The surface this binder covers is almost entirely helical and comes in two parts: an acidic stretch near the target's N terminus, and a more hydrophobic patch near its C terminus, edged with polar side chains. The target is an SGTA homodimerisation domain-containing protein from Agaricomycetes, and the binder is a 77-residue minibinder that meets it with two helices. Every structure, gain, loss and neutral effect described here is a computational estimate, not a measurement.

Target sequence: MSNKQRLVLSVIDFLNQSLEDGTVSQDDKESLEVAIQCIGEAFAVDPSDSAQREKLSIQPATLQNVFDVFLKTREKVGGVSPSAAPLTPVKPVAPSAEDKAKAEKFKAEGNAQMSAKQYDKAIDAYTKAIAVDPTNPVYYSNRAAAYSSKEEHQEAIFDAEKAIEVDSSFVKAYHRLG

Starting binder sequence: SVEMLKRILEKIYREAEAEVRRLERQIREVERQMAKIPDKNSPEWKALKKELLMLMLQAAHARKMMRRAKRLLKIAN

Structure prediction before any mutation:
Amino acid sequence: MSNKQRLVLSVIDFLNQSLEDGTVSQDDKESLEVAIQCIGEAFAVDPSDSAQREKLSIQPATLQNVFDVFLKTREKVGGVSPSAAPLTPVKPVAPSAEDKAKAEKFKAEGNAQMSAKQYDKAIDAYTKAIAVDPTNPVYYSNRAAAYSSKEEHQEAIFDAEKAIEVDSSFVKAYHRLG
Amino acid sequence: SVEMLKRILEKIYREAEAEVRRLERQIREVERQMAKIPDKNSPEWKALKKELLMLMLQAAHARKMMRRAKRLLKIAN
């Protein structure tokens, strides 16, 4: 009744394999397991049902095999070469004394907005400070505080991670733990 | 400003932990309701299953926040 249900079973099998083969970080495995159940429910596909598997499975092929064959076929027929090889990444230029002074003005603006409990405006100001000097951990920790005051915890923890990352003393400790 | 980061991470950890406890309680209640419905094809059972899956996803997110905060607190100490 549905080539879509056959495709969905192949997607579920691919996602389950990805849980096991190191593709997915440990932090994201639980979320992906739940998402797989949501997909099965939405399409009425139960990957553990032997009768459904016999009816819907594309075995011995896998979605990965089919996709790989498609890519090989497209390369032969399409004839389009990839664009030029990537250039070496351009390292950010170290901020000048003028850039640091400009960033400190944005930080002061952000601090004033924090004191006024204007958290969205504080976030904007600290974001401008970061844009001018992305190497100062204080700007990230200040923005994390503003996000935390708004109960926006995902954004707050991201900025806490960035503050630790750009602070050279934490980078050494982090590598040793890791 | 290490102390400020520690306070933020501790707040995130505590609030995520409280959220997990709340969600686990809600999950147990939905599971109890589903157990009273013998027909797993009924619209009622399927509606509860959808609610259960949404709660489980929210709990997975909250637990991820707990793990991230705990990991960063180890570094800050």
């Amino acid at each position: 009744m549905s080539n879509k249900q056959r495709l969905v079973l192949s997607v579920i099998d691919f996602l389950n394999q990805s849980l096991e083969d190191g593709t997915v970080s440990q932090d994201d495995k639980e979320s992906l397991e739940v998402a797989i159940q949501c997909i099965g429910e939405a399409f009425a596909v139960d990957p553990s049902d032997s009768a459904q598997r016999e009816k819907l499975s594309i075995q011995p092929a896998t979605l990965q095999n089919v996709f790989d064959v498609f890519l090989k076929t497209r390369e032969k027929v399409g004839g389009v070469s990839p664009s030029a090889a990537p250039l070496t990444p351009v390292k950010p230029v170290a901020p000048s004394a003028e850039d640091k002074a400009k960033a400190e003005k944005f930080k002061a603006e952000g601090n004033a907005q924090m004191s006024a409990k204007q958290y969205d405006k504080a976030i904007d100001a600290y974001t401008k400070a970061i844009a001018v000097d992305p190497t100062n951990p204080v700007y990230y920790s200040n923005r994390a505080a503003a996000y935390s005051s708004k109960e926006e915890h995902q954004e707050a923890i991201f900025d806490a991670e960035k503050a630790i990352e750009v602070d050279s003393s934490f980078v050494k400790a982090y590598h040793r733990l890791g | 400003s290490v102390e400020m980061l520690k306070r933020i991470l501790e707040k995130i950890y505590r609030e995520a932990e409280a959220e997990v406890r709340r969600l686990e309680r809600q999950i147990r209640e939905v599971e109890r309701q589903m157990a009273k419905i013998p027909d797993k094809n009924s619209p009622e059972w399927k509606a509860l299953k959808k609610e259960l899956l949404m709660l489980m996803l929210q709990a997975a997110h909250a637990r991820k926040m707990m793990r991230r905060a705990k990991r960063l607190l180890k570094i800050a100490n």

The first mutant, K49→M + L57→W, is a predicted gain over the starting design. In the binder's second helix, methionine lies against target E41 as the lysine did, while tryptophan settles onto target V34, which the leucine only grazed. Better cover for that nonpolar valine is a plausible reason, though neither substitution can be credited separately. Both are carried forward in the running best.

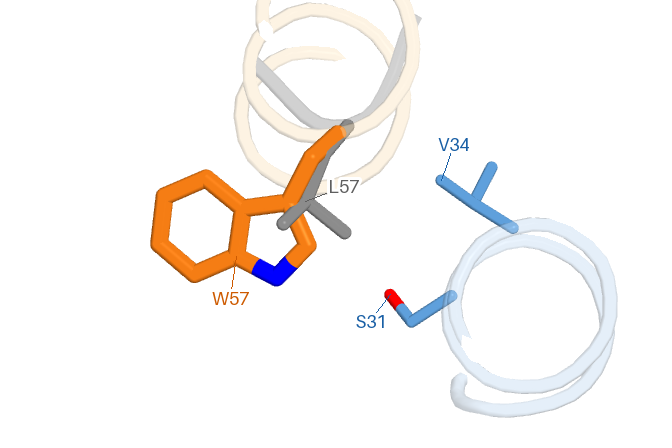
L57→W beside target S31 and V34, with the old side chain in gray, the new one in orange and target residues in blue. In every panel, a dashed line is a polar contact in that particular model; the text goes by what most predictions agree on, which may be fewer bonds.

I12→L + R63→A + R71→E gives a large predicted loss. Leucine, in the first helix, keeps the isoleucine's contacts with target H153, A156 and I157. In the second helix, however, alanine gives up the salt bridge to target E30, and glutamate puts a negative charge beside target D27, where arginine had paired with it. The poorer charge match is the likeliest cause.

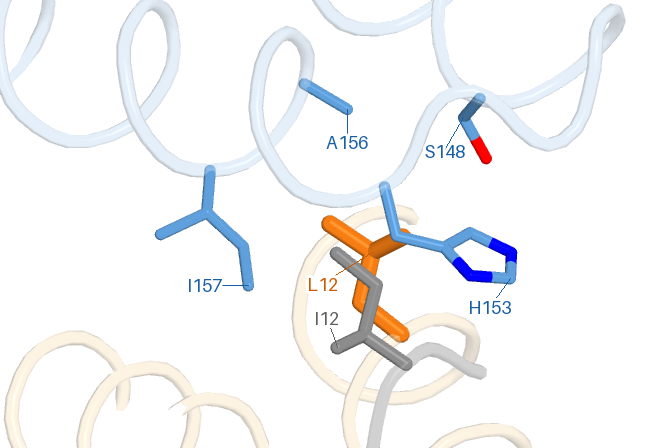
I12→L with target S148, H153, A156 and I157.

M4→S is expected to make a weaker binder. The methionine, near the start of the first helix, rests on target S141 and A145, whereas serine makes no lasting contact. A small polar side chain probably leaves this edge of the interface uncovered.

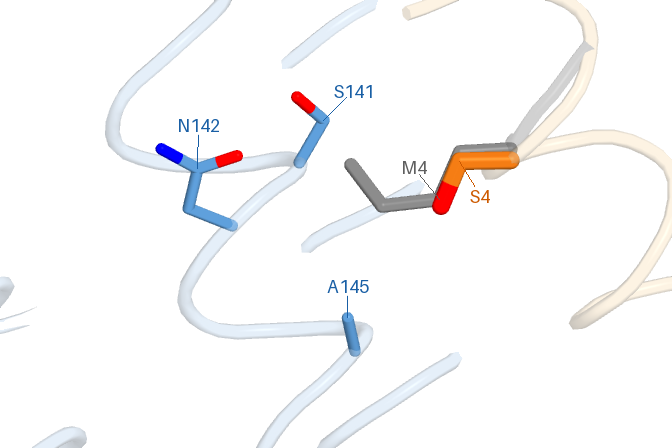
M4→S near target S141, N142 and A145.

I75→F is predicted to be deleterious. Near the end of the second helix, isoleucine fits among target F170, A173, Y174 and L177. Phenylalanine keeps only the aromatic partners, and binder V2, L5 and L9 each lose a contact. The site is hydrophobic, but a rigid ring seems to be the wrong shape for it.

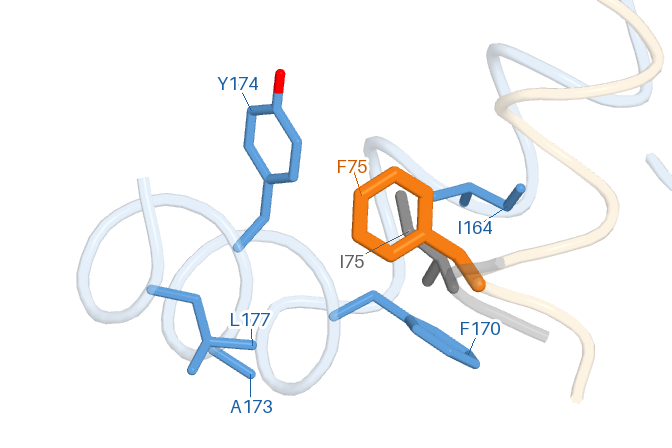
I75→F among target I164, F170, A173, Y174 and L177.

I8→V + W57→L + M65→L is predicted to be neutral, so the running best stands. Valine holds target A144 and A145 but lets go of S148, and L65 holds target H153 and I157 but not Q154. Leucine at 57 reaches target V34 this time, which suggests that tryptophan is not essential there.

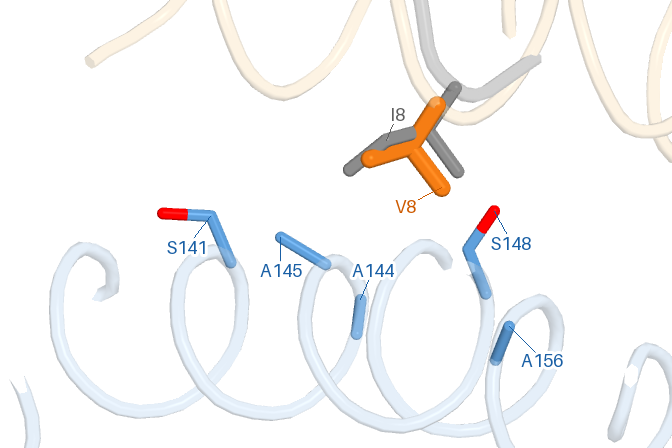
I8→V with target S141, A144, A145, S148 and A156.

With I12→N + A60→D + R67→K, the design is far less likely to bind, by the model. No reliable placement emerges, so we can reason only from the old contacts. Asparagine would bring a polar group against target A156 and I157, aspartate would sit by the like-charged target E30, and lysine might not reproduce arginine's hold on both the side chain and backbone of target D27. Any of these could contribute.

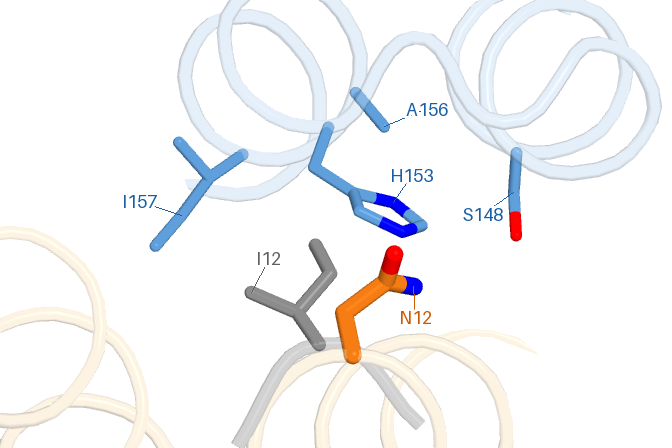
I12→N, laid onto the earlier design's pose, with target S148, H153, A156 and I157.

M4→I + A69→S is predicted to be harmless, though no improvement, and is not kept. Isoleucine only brushes target S141, N142 and A145, and serine stays at the fringe of target I157, as alanine did. Since this loose isoleucine is tolerated where serine was not, nonpolar character may matter more than a snug fit at position 4.

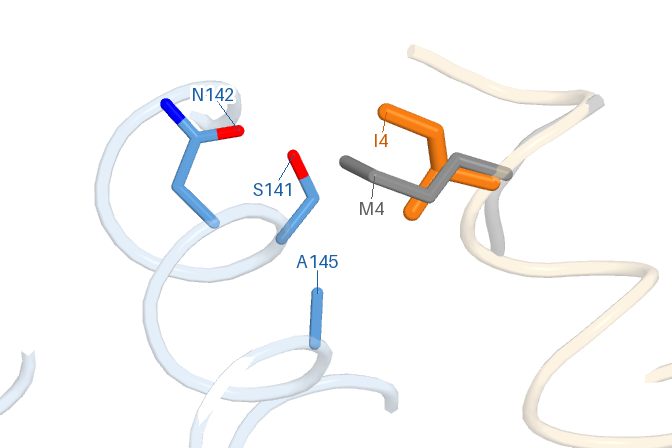
M4→I near target S141, N142 and A145.

M65→L alone brings no predicted change. This second-helix position again retains target H153 and I157 while losing Q154. Either nonpolar side chain appears to cover the isoleucine well enough, and the running best keeps its methionine.

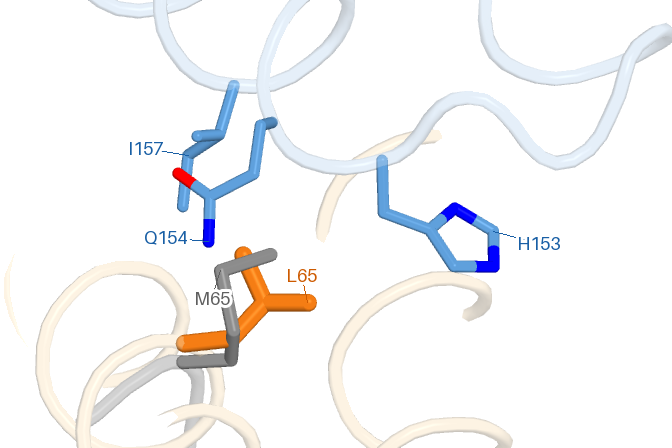
M65→L against target H153, Q154 and I157.

M4→I + E15→Q is expected to bind about as well as the running best, and is set aside. Isoleucine again makes only glancing contact, with target S141. Glutamine, in the first helix, keeps the hydrogen bond to target H153 and replaces a like-charge approach to target E151 with a hydrogen bond. That looks like better chemistry, and the contacts do not explain why no gain follows.

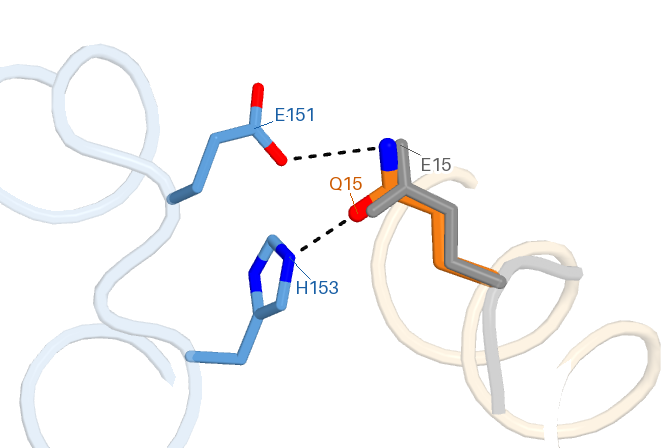
E15→Q beside target E151 and H153.

A69→I is predicted to be harmful. The larger side chain, on the second helix, makes firm contact with target I157, which alanine hardly reached. But binder L9 and L72 lose that same residue, and binder I12 loses target A156. The added bulk seems to displace its neighbours, consistent with the small serine being tolerated here.

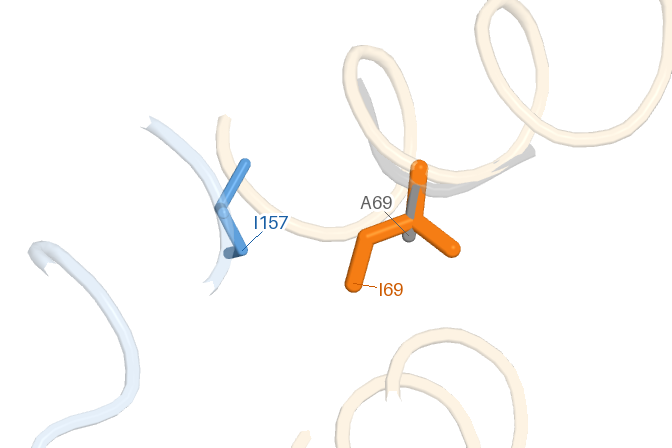
A69→I next to target I157.

R63→N + R71→N is expected to be a much weaker binder. N63 scarcely reaches target E30, and N71 keeps its contact with target L177 but has no salt bridge to D27. No repulsive charge is introduced this time, so simply losing these long, positive side chains appears costly, although their shares cannot be separated.

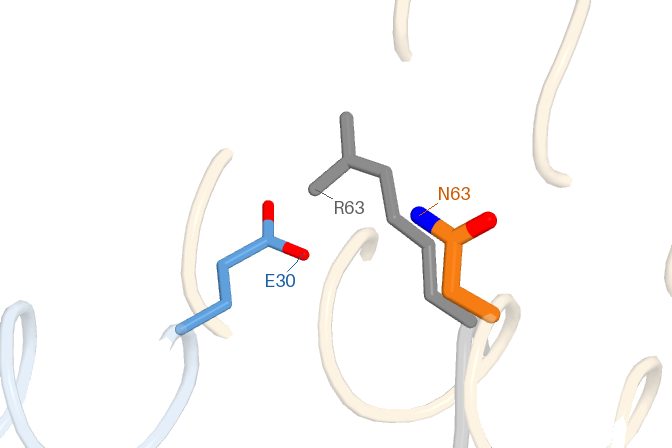
R63→N facing target E30.

For I8→R + L72→Y, the predicted loss is large. Isoleucine at 8 sat on target A144, A145 and S148, and arginine finds no stable partner. Tyrosine, on the second helix, keeps target E161 and I164 but loses I157, while binder M4 and L5 also shed contacts. A long, charged side chain is probably a poor match for the small alanines, though the tyrosine may share the blame.

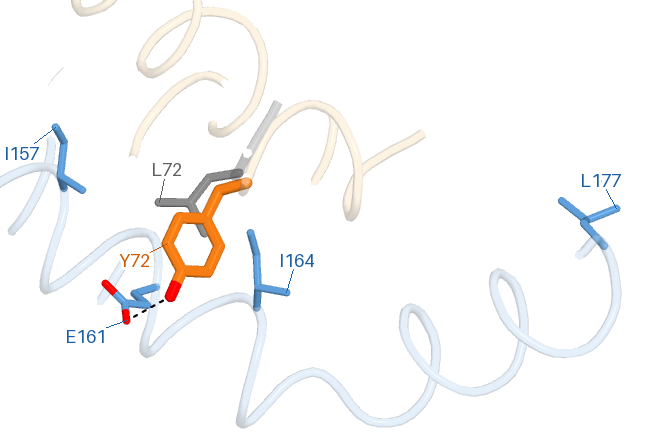
L72→Y with target I157, E161, I164 and L177.

I8→L + L9→A + K11→R leaves the design less likely to bind, by the model. Leucine at 8 loses target A145, and alanine at 9 falls short of target I157 and A160. Arginine preserves the salt bridge to target E151 but not the lysine's hydrogen bond to the backbone of target S148. The first helix thus loosens in several places, with no single cause isolated.

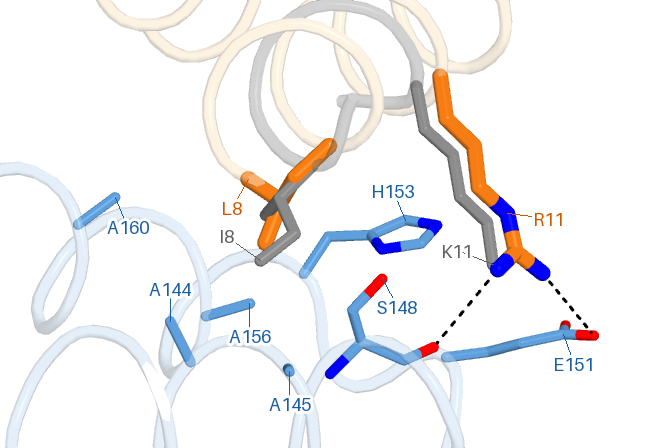
I8→L + K11→R with target A144, A145, S148, E151, H153, A156 and A160.

I12→A is predicted to be beneficial and becomes the running best. Alanine still meets target H153 and I157, though no longer A156. Binder K11 and E15 now lie against target H153, with E15 giving up its hydrogen bond to it. A smaller side chain may let the first helix settle more comfortably around the histidine.

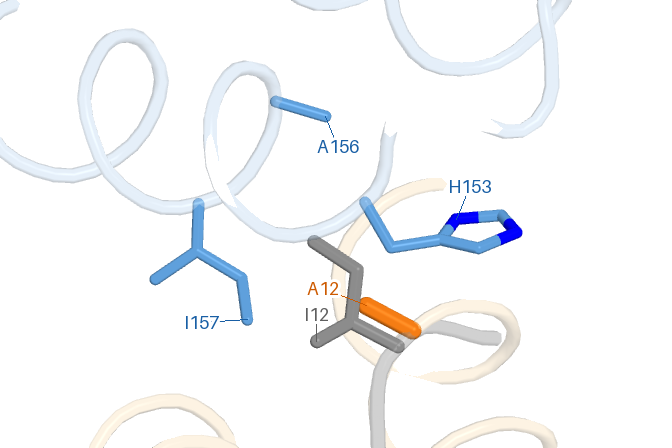
I12→A against target H153, A156 and I157.

I8→V + L72→S + A76→L is a predicted gain, and all three substitutions are carried forward. Valine keeps target A144, A145 and S148. Serine largely withdraws from target E161 and I164, while leucine at 76, a helical turn further on, engages target I164 and F170, where alanine only skimmed F170. Binder I75 also picks up target I164. Moving nonpolar bulk toward the end of the helix may be what helps, particularly as I8→V appeared earlier in a neutral mutant, but no substitution is isolated.

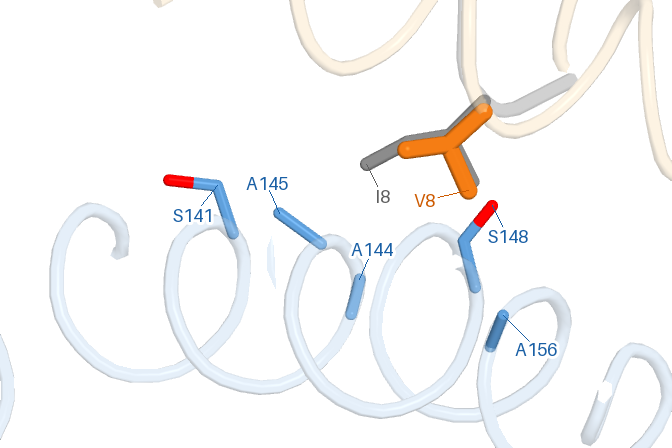
I8→V beside target S141, A144, A145, S148 and A156.

A12→Q + A60→R + R67→N is predicted to be strongly deleterious. The model cannot place this mutant with confidence, so there are no new contacts to read. Glutamine and arginine replace alanines that sat close against the target, at H153 and I157 and at E30 respectively, and both may crowd it. Asparagine also removes the charge that paired with target D27.

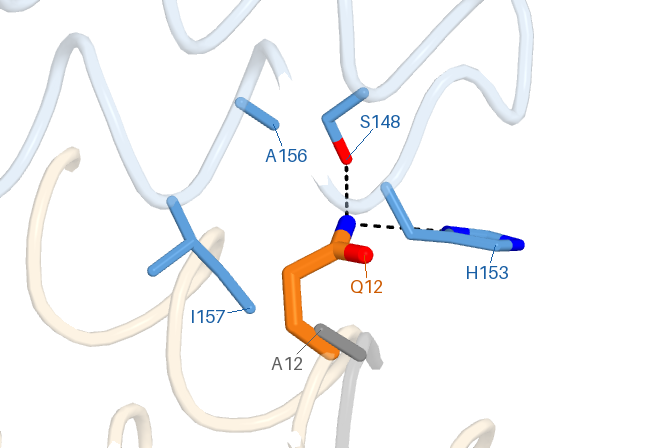
A12→Q with target S148, H153, A156 and I157.

V2→A + K11→E + R68→S is expected to be a weaker binder. Position 2 is only marginally near target F170 either way. Glutamate at 11 stays against target H153 and hydrogen bonds to target S148, but forfeits the salt bridge to E151. Serine at 68 loses the salt bridge to target E161 and most of the contact with I157. The lost charge pairs are the likeliest explanation.

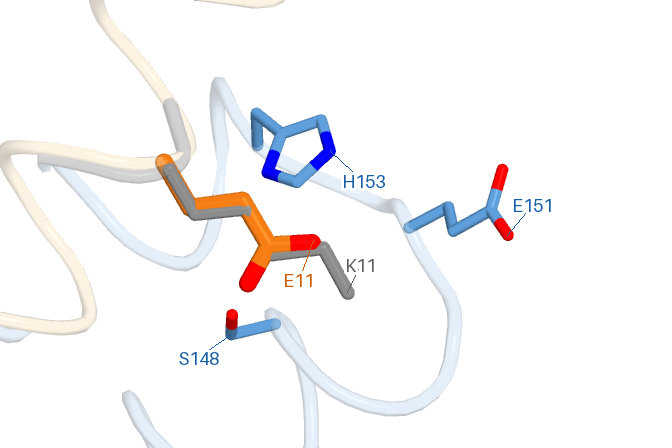
K11→E near target S148, E151 and H153.

The best design overall carries I8→V + I12→A + K49→M + L57→W + L72→S + A76→L. It is expected to be a much stronger binder than the starting design, and its interface is modelled with confidence.

Final binder sequence: SVEMLKRVLEKAYREAEAEVRRLERQIREVERQMAKIPDKNSPEWKALMKELLMLMWQAAHARKMMRRAKRSLKILN

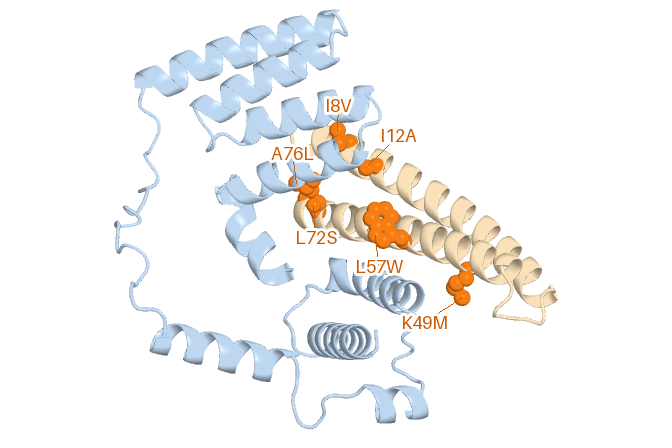
The whole final complex, with the target in pale blue, the binder in pale orange and the side chains that differ from the start as orange spheres.

Against this target, the predictions favor positive charge opposite the acidic residues. Binder R63 pairs with target E30, R67 and R71 with D27, K64 with D28, R68 with E161, and K11 with E151. Every mutant that removes one of these positive charges is a predicted loss, although each carries more than one substitution and K64 is never varied.

On the hydrophobic patch, the predictions favor nonpolar side chains of the right size. That means methionine or isoleucine at binder position 4, valine or isoleucine at 8 over target A144 and A145, and leucine at 5 and 9 near target A160. Methionine or leucine at 65 covers target I157, while isoleucine at 75 and leucine at 76, accompanied by serine at 72, cover target I164 and F170. On the N-terminal part of the target, binder M49, L53, M56 and W57 cover the stretch from V34 to E41.

Where the helices come close, the predictions favor small residues: alanine at binder position 12, alanine or serine at 69, and probably alanine at 60. The clearest things to avoid are serine at 4, isoleucine at 69 and phenylalanine at 75. The combined mutants also caution against arginine at 8, polar side chains at 12, and negative charge facing the target's acidic residues.